User: A phenylalanine sits in the loop at the very end of my target, isoform 2 of DNA-directed RNA polymerase III subunit RPC3. How does my 80-residue minibinder meet it?

Target: MTQAEIKLCSLLLQEHFGEIVEKIGVHLVRTGSQPLRVIAHDTKASLDQVKKALCVLIHHNLVLYHVHKRGVVEYEAQCSRVLRMLRYPRYIYTTKTLYGDTGELIVEELLLNGKMTMSAVVKKVADRLTETMEDGKTMDYAEVSNAFVRLADTHFVQRCPLVPDTDSSDRGPPPPAPTLVINEKDMYLVPKLSLIGKDFTS

Starting binder: SLKRLIEIVEAIIEVMKERGEDEAEIRFYEELLRRLRKLKSLSERKLRKIFRFMFLFPFGSDTKEDMEEFYRMIDEEANQ

Structure prediction before any mutation:
């Protein structure tokens, strides 16, 4: 991890998410996997600020969490995931080329919001397309839904894996996800699209 | 802000050179940087438009026309 890479991560996080999220994210990029209280102490941010920043970063797939023995949770940022944001416009352009304006907006919404349910994406995209239509006309939700299914079938969007409920062979109960994690069913994200060419990830 | 956009483009160039990225992509960002430095100021709406689209299209054959139009827009703004 070079100083230039850390500076670029800082600038991108600040531009997309603001100063508080940038402070927490850069701290994790520099220090690696850390528990919540250590993050709050070392950044001199309130526990509430740290929780909100981590919620955003996890929702945008920039931070992962790990549950260790006795329920200790650590959070880890990856510089490569932050730098992948430089290629998001190429993802959007390629989707438009292959799947048209509806596909473009679907991928754009997911990239801008990190994770969304299919119903939320379909509603938001249909509303945006309706804004470009004649007064009194609306975009058909089914048309947007069909475009979404095509993108999922071709792996331009992907269902987020659910955290496994239980390992019944384990001695203790499975640890719960942290409360700051939003864990809704049928969330989708845009995966790394290797066919679009090289990104900044190592 | 325009200053922040310039900082981001400078940082992109530095990281790309460290990693030995394609020289044509590096030249795209260097040319963008040269044009941004000519601007005195930029409205927030145009700044967001540049931010959104300049992170979109590194130099490549399939975006050549879009890049020329984008550079024309920046050059016209610099002449204001």
């Amino acid at each position: 991890m070079t100083q230039a890479e850390i500076k670029l991560c800082s600038l991108l996080l600040q531009e997309h998410f603001g100063e508080i999220v940038e402070k927490i994210g850069v701290h994790l990029v520099r220090t690696g996997s850390q528990p919540l209280r250590v993050i709050a102490h070392d950044t001199k941010a309130s526990l509430d600020q740290v929780k909100k920043a981590l919620c955003v970063l996890i929702h945008h797939n920039l931070v992962l969490y790990h549950v260790h023995k006795r329920g200790v949770v650590e959070y880890e940022a990856q510089c490569s995931r932050v730098l992948r944001m430089l290629r998001y416009p190429r993802y959007i352009y390629t989707t438009k080329t292959l799947y048209g304006d509806t596909g473009e907006l679907i991928v754009e919404e997911l990239l801008l919001n990190g994770k969304m349910t299919m119903s939320a994406v379909v509603k938001k995209v249909a509303d945006r397309l309706t804004e470009t239509m004649e007064d009194g006309k609306t975009m058909d939700y089914a048309e947007v839904s069909n475009a979404f299914v095509r993108l999922a079938d071709t792996h331009f969007v992907q269902r987020c894996p659910l955290v496994p409920d239980t390992d019944s062979s384990d001695r203790g109960p499975p640890p719960p996800a942290p409360t700051l994690v939003i864990n809704e069913k049928d969330m989708y994200l845009v995966p790394k699209l290797s066919l679009i060419g090289k990104d900044f990830t190592s | 802000s325009l200053k922040r956009l310039i900082e981001i483009v400078e940082a992109i160039i530095e990281v790309m050179k460290e990693r030995g990225e394609d020289e044509a992509e590096i030249r795209f960002y260097e040319e963008l940087l040269r044009r941004l430095r000519k601007l005195k100021s930029l409205s927030e709406r145009k700044l967001r438009k540049i931010f959104r689209f300049m992170f979109l299209f590194p130099f490549g054959s399939d975006t050549k026309e879009d890049m020329e139009e984008f550079y024309r827009m920046i050059d016209e703004e610099a002449n204001q």

Model: All structures and outcomes here are computed predictions, not measurements. That residue, target F200, lies against M16 and R19 of binder helix 1, which also runs along target A4, E5, L8 and L11. Binder helix 3 sets F55 and L56 against target P89. Each step mutates the template, meaning the best design so far.

User: Before I order I8V, R19Q and D66E together, do they hurt binding?

Model: Yes, predicted binding suffers badly, and the binder has no reliable placement. In the template, I8 touches target L11, while R19 forms a salt bridge with target E5 and a hydrogen bond to the F200 backbone. Binder D66, in helix 4, has no steady contact. Losing the arginine's charge is a plausible cause, but this step doesn't isolate it.

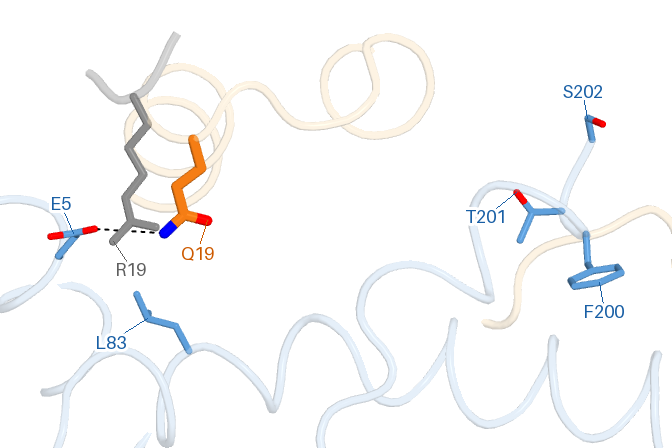
R19Q near target E5 and F200, with the old side chain gray, the new one orange and target residues blue. Dashes in these pictures mark polar contacts in a single prediction; the text follows the consensus of the predictions, so the two can differ.

User: Is binding worse or better with R19Y alone?

Model: Far worse, by prediction, with no dependable pose. Tyrosine can pack and form hydrogen bonds, but it cannot pair charges with target E5, so arginine's charge and reach probably matter here.

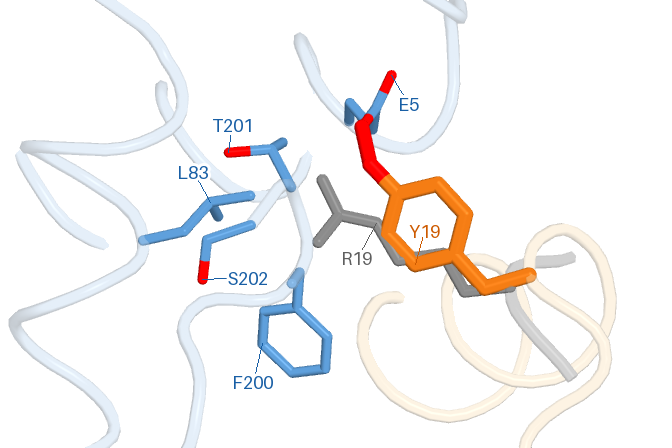
R19Y beside target E5, L83 and F200.

User: Is the E7D, R19Y, L56K variant expected to keep, gain or lose binding?

Model: It is likely to lose a great deal. Binder D7 rests on target L11, which E7 only grazes. Y19 hydrogen-bonds to target E5 but gives up the salt bridge and F200, while K56 trades target P89 for Y93. Since R19Y is damaging alone, it may account for much of the loss.

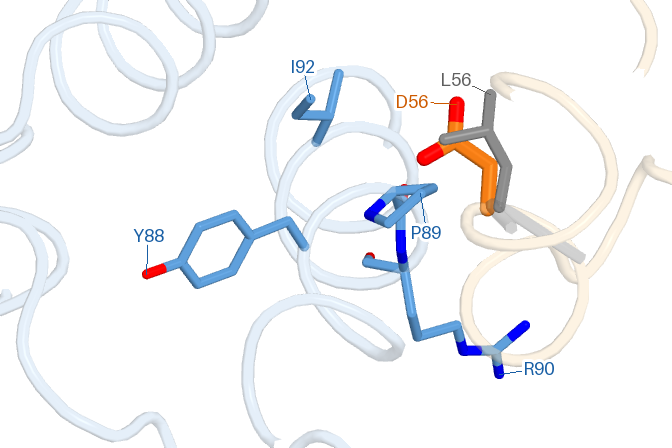
L56D near target P89 and R90.

User: Before going on, I also have R4K, E18D and L56D, the step that comes between R19Y alone and that combination. Does it give the target a stronger partner than the template?

Model: No, a far weaker one is predicted, with no trustworthy placement. In the template, R4 pairs with target E15, E18 hydrogen-bonds to target T2, and L56 covers target P89. The first two mutations preserve charge but alter reach, while L56D would put a charge against a nonpolar ring. Any could contribute. The starting design remains the template.

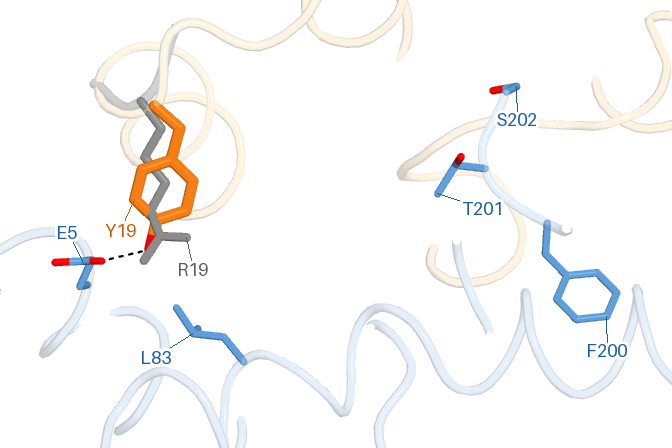
R19Y, from the E7D and L56K combination, near target E5 and F200.

User: Would ordering E7R, L56I and G60A hurt binding?

Model: No, they are predicted to help, and this becomes the template. Binder R7 now lies against target L11, and I56 reaches target Y93 as well as P89. A60, in a binder loop, makes no steady contact, like the glycine it replaces. The pose shifts, parting binder I12, E25 and F51 from target L86, R87 and E15, respectively. The added packing may outweigh those losses, though no single mutation can be credited.

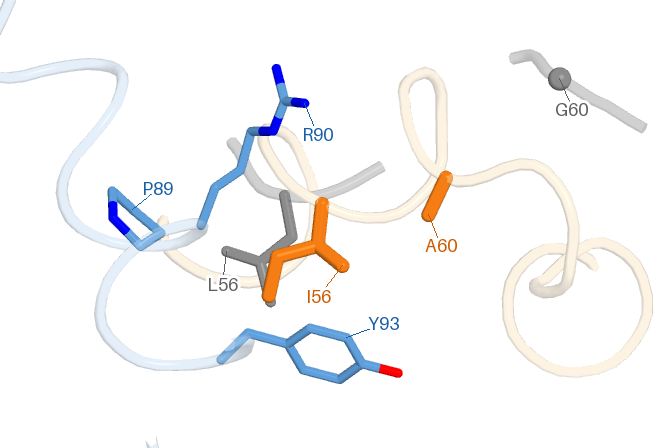
L56I and G60A near target P89, R90 and Y93, with the old binder laid onto the new pose.

User: Worse or better with V15F?

Model: Much worse in the prediction. Binder V15 nestles among target A4, E5, L8 and F200. Phenylalanine keeps E5 and L8 and reaches target L83, but the binder shifts, losing M16's contact and R19's hydrogen bond with target F200. The ring seems too large for this spot.

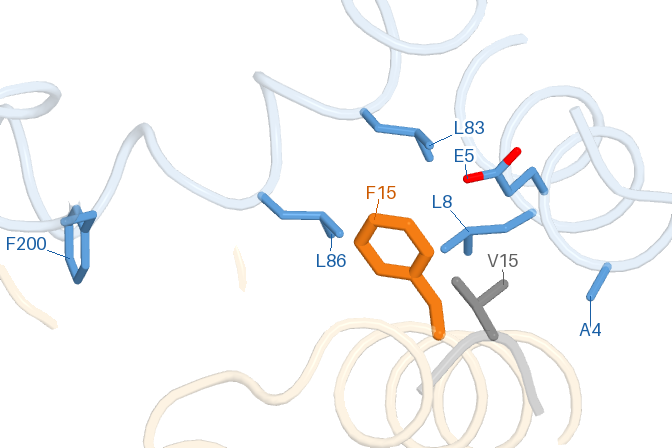
V15F among target A4, E5, L8, L83 and F200.

User: Should I12Q, F51Y and I56F keep, gain or lose binding?

Model: Expect a large loss. No convincing pose emerges. Template I12 contacts target L8 and F200, F51 just brushes target L86, and I56 spans target P89 and Y93. Polar glutamine may suit its greasy surroundings poorly, though the added bulk on helix 3 could also matter.

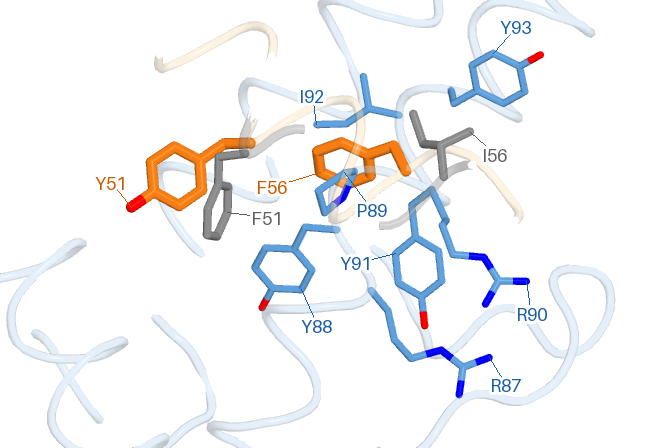
I56F and F51Y near target R87, P89 and Y93, with the variant laid onto the template's pose.

User: Do R19N, I56F and F59H make a stronger partner?

Model: No, a much weaker one, as modelled. In a shifted pose, the short N19 hardly reaches target E5 and loses F200. Binder F56 leaves target P89 and Y93 for I92, while H59 keeps F59's contact with target R90 and adds a hydrogen bond. Binder I8 and I12 pick up target E15 and L86, respectively, but these gains apparently don't compensate.

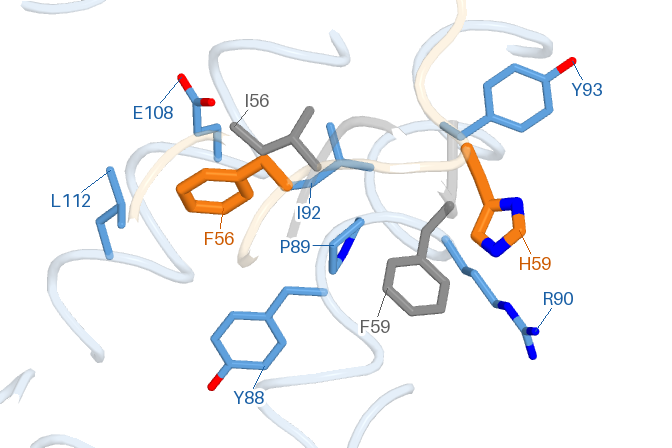
I56F and F59H near target P89, R90 and I92, with the old binder laid onto the new pose.

User: Before E18R, R19E and F59L go on the order sheet, do they hurt?

Model: Yes, computed binding drops steeply and the placement is uncertain. Template E18 hydrogen-bonds to target T2, and F59 leans on target R90. R19E would put a negative charge beside target E5, turning attraction into repulsion, a likely but unisolated cause.

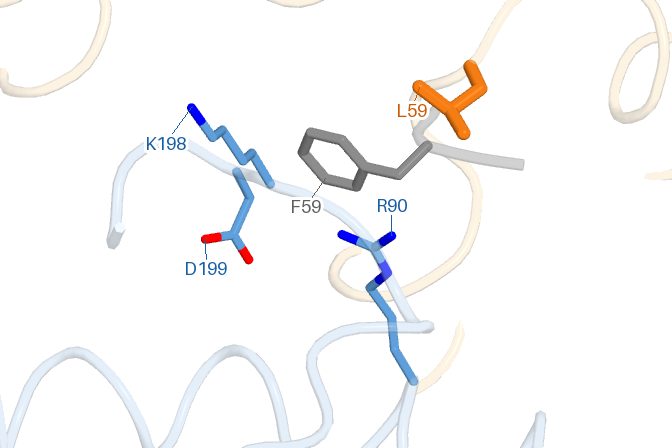
F59L near target R90, K198 and D199, with the variant laid onto the template's pose.

User: Is binding worse or better with E14A, Y29F and F55L?

Model: Better, by prediction, and all three join the template. Binder L55 keeps the phenylalanine's contacts with target L86 and P89 and adds a backbone hydrogen bond to target R90. A14 largely gives up E14's contact with target A4, and binder position 29, in helix 2, has no steady contact either way. The smaller leucine may let helix 3 seat better, but its share is unknown.

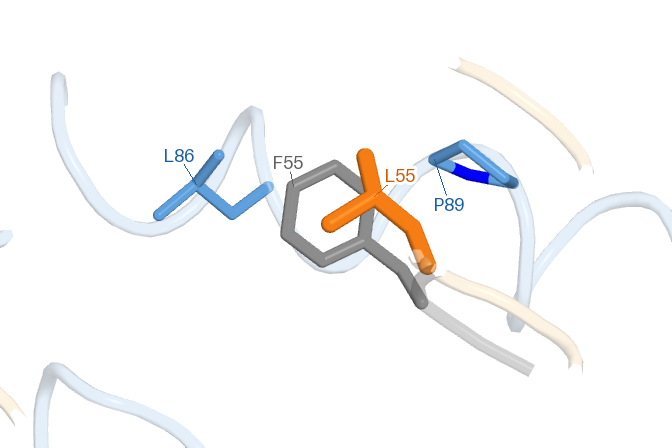
F55L beside target L86 and P89.

User: Will R4M, R19N and L55Q keep, gain or lose binding?

Model: A heavy loss is likely. Binder M4 touches target L11 and Q14 in place of the E15 salt bridge, and N19 holds neither target E5 nor F200. Q55 still meets target L86 and P89 but lacks the backbone bond to R90. Losing these polar links probably costs more than methionine's packing returns.

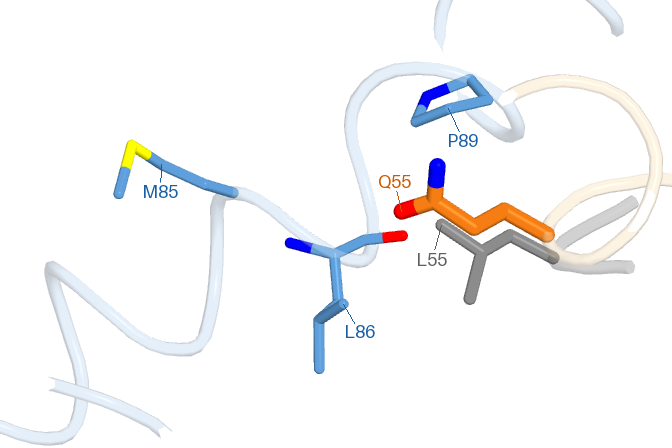
L55Q beside target M85, L86 and P89.

User: Does the target get a stronger partner from A11I, E18D and F59L?

Model: No, a far weaker one is predicted, without a settled pose. Binder A11 sits against target L8, where isoleucine may crowd. Aspartate may fall short of E18's hydrogen bond to target T2, and leucine removes the aromatic face next to target R90. These possibilities can't be separated.

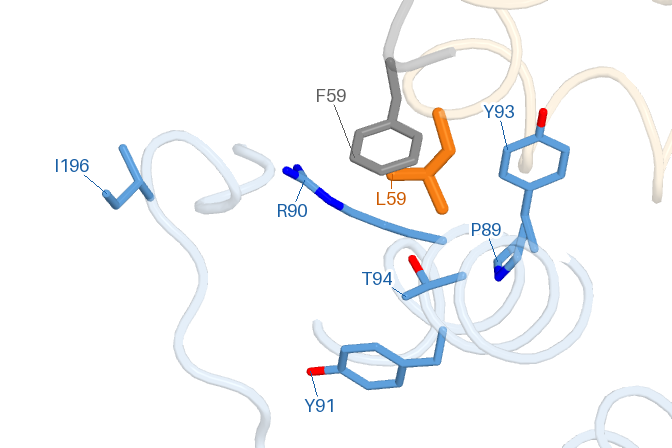
F59L near target P89, R90 and Y93.

User: If I order E18K, R52F and L55K, does binding suffer?

Model: Yes, severely in the prediction, which finds no reliable pose. The mutations reverse the charge facing target T2, remove binder R52's salt bridge to target E104, and bring lysine to the nonpolar target patch of L86 and P89. Burying that lysine could be costly.

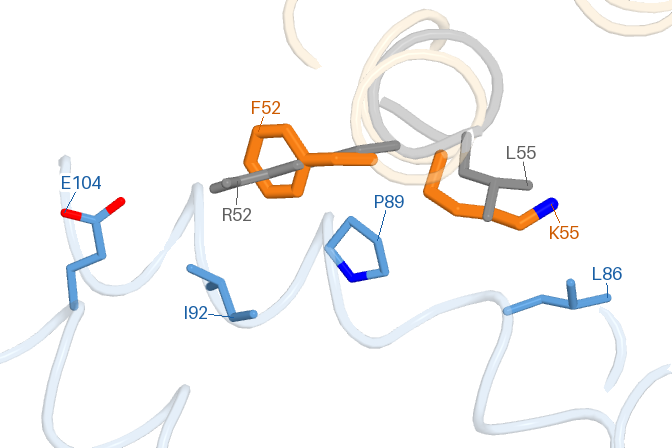
L55K and R52F near target L86, P89 and E104.

User: Worse or better with E18W, R52H and I56A?

Model: Far worse, as computed, and the binder's position is again unclear. The template's links to target T2 and E104 are both at risk, and alanine probably cannot cover target P89 and Y93 as isoleucine does.

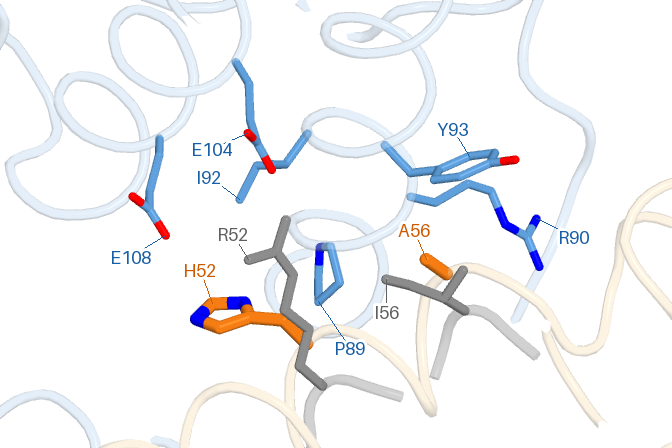
I56A and R52H near target P89, Y93 and E104.

User: Is R52K alone expected to keep, gain or lose binding?

Model: It is likely to gain, and it enters the template. Binder K52 drops the salt bridge to target E104 and only skims P89, while binder I12 gains contact with target F200. That bridge therefore looks dispensable. A subtle reseating might help, but the lysine's own contacts don't explain the gain.

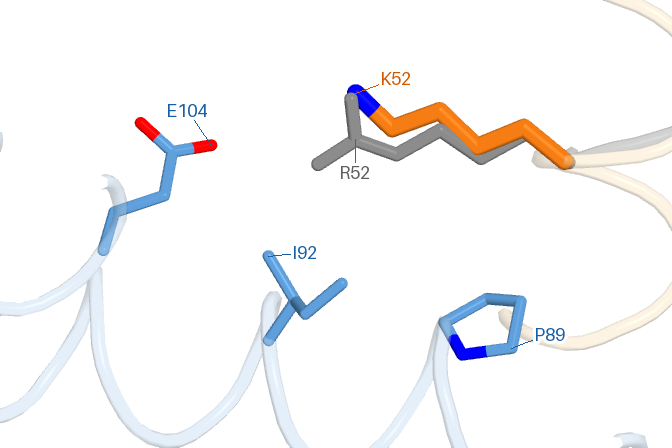
R52K near target P89, I92 and E104.

User: Do L5Y, F59D and D62S give a stronger partner than the template?

Model: No, a much weaker one is expected. Binder Y5 hydrogen-bonds to target E15, where L5 has no steady contact, and loop position 62 stays unengaged. Binder I12 and K52 gain packing against target L86 and P89, respectively. D59 forms a salt bridge with target R90, but F59's packing against R90 and F200 is gone. That aromatic packing may be worth more than all the additions.

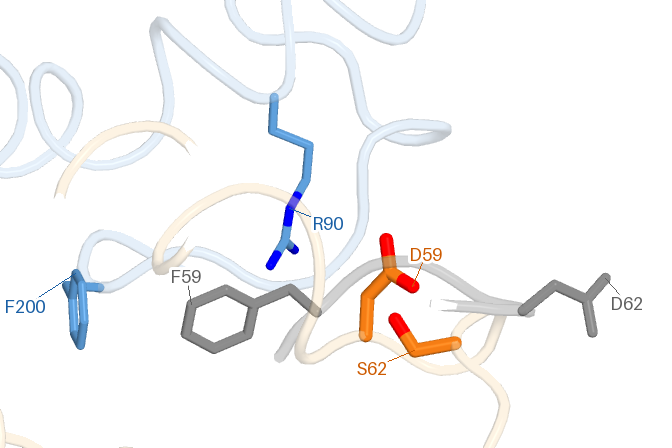
F59D and D62S near target R90 and F200.

User: Which design is best overall, and what does this target want?

Model: The best carries E7R, E14A, Y29F, R52K, F55L, L56I and G60A. It is predicted to bind far better than the start, with a confidently modelled interface.

Final binder: SLKRLIRIVEAIIAVMKERGEDEAEIRFFEELLRRLRKLKSLSERKLRKIFKFMLIFPFASDTKEDMEEFYRMIDEEANQ

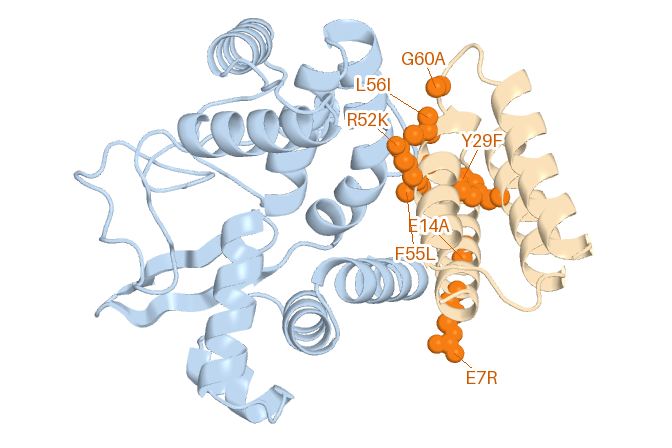
The final complex, with the target pale blue, the binder pale orange and side chains that differ from the start as orange spheres.

On binder helix 1, the predictions favor arginine at 19, linking target E5 and F200, and a compact valine at 15. Single mutations argue against the aromatic replacement tried at each. The best design also keeps nonpolar I8, A11, I12 and M16 over target L8, L11 and F200, flanked by binder R4 and E18, which reach target E15 and T2.

On helix 3, they favor leucine at 55 against target L86 and P89, isoleucine at 56 across target P89 and Y93, and phenylalanine at 59 against target R90 and F200, although that evidence comes from combined mutations. At binder 52, lysine is preferred to arginine. The predictions disfavor variants that replace binder R19, crowd position 15 or put polar side chains at these nonpolar positions, even when a new hydrogen bond or salt bridge appears.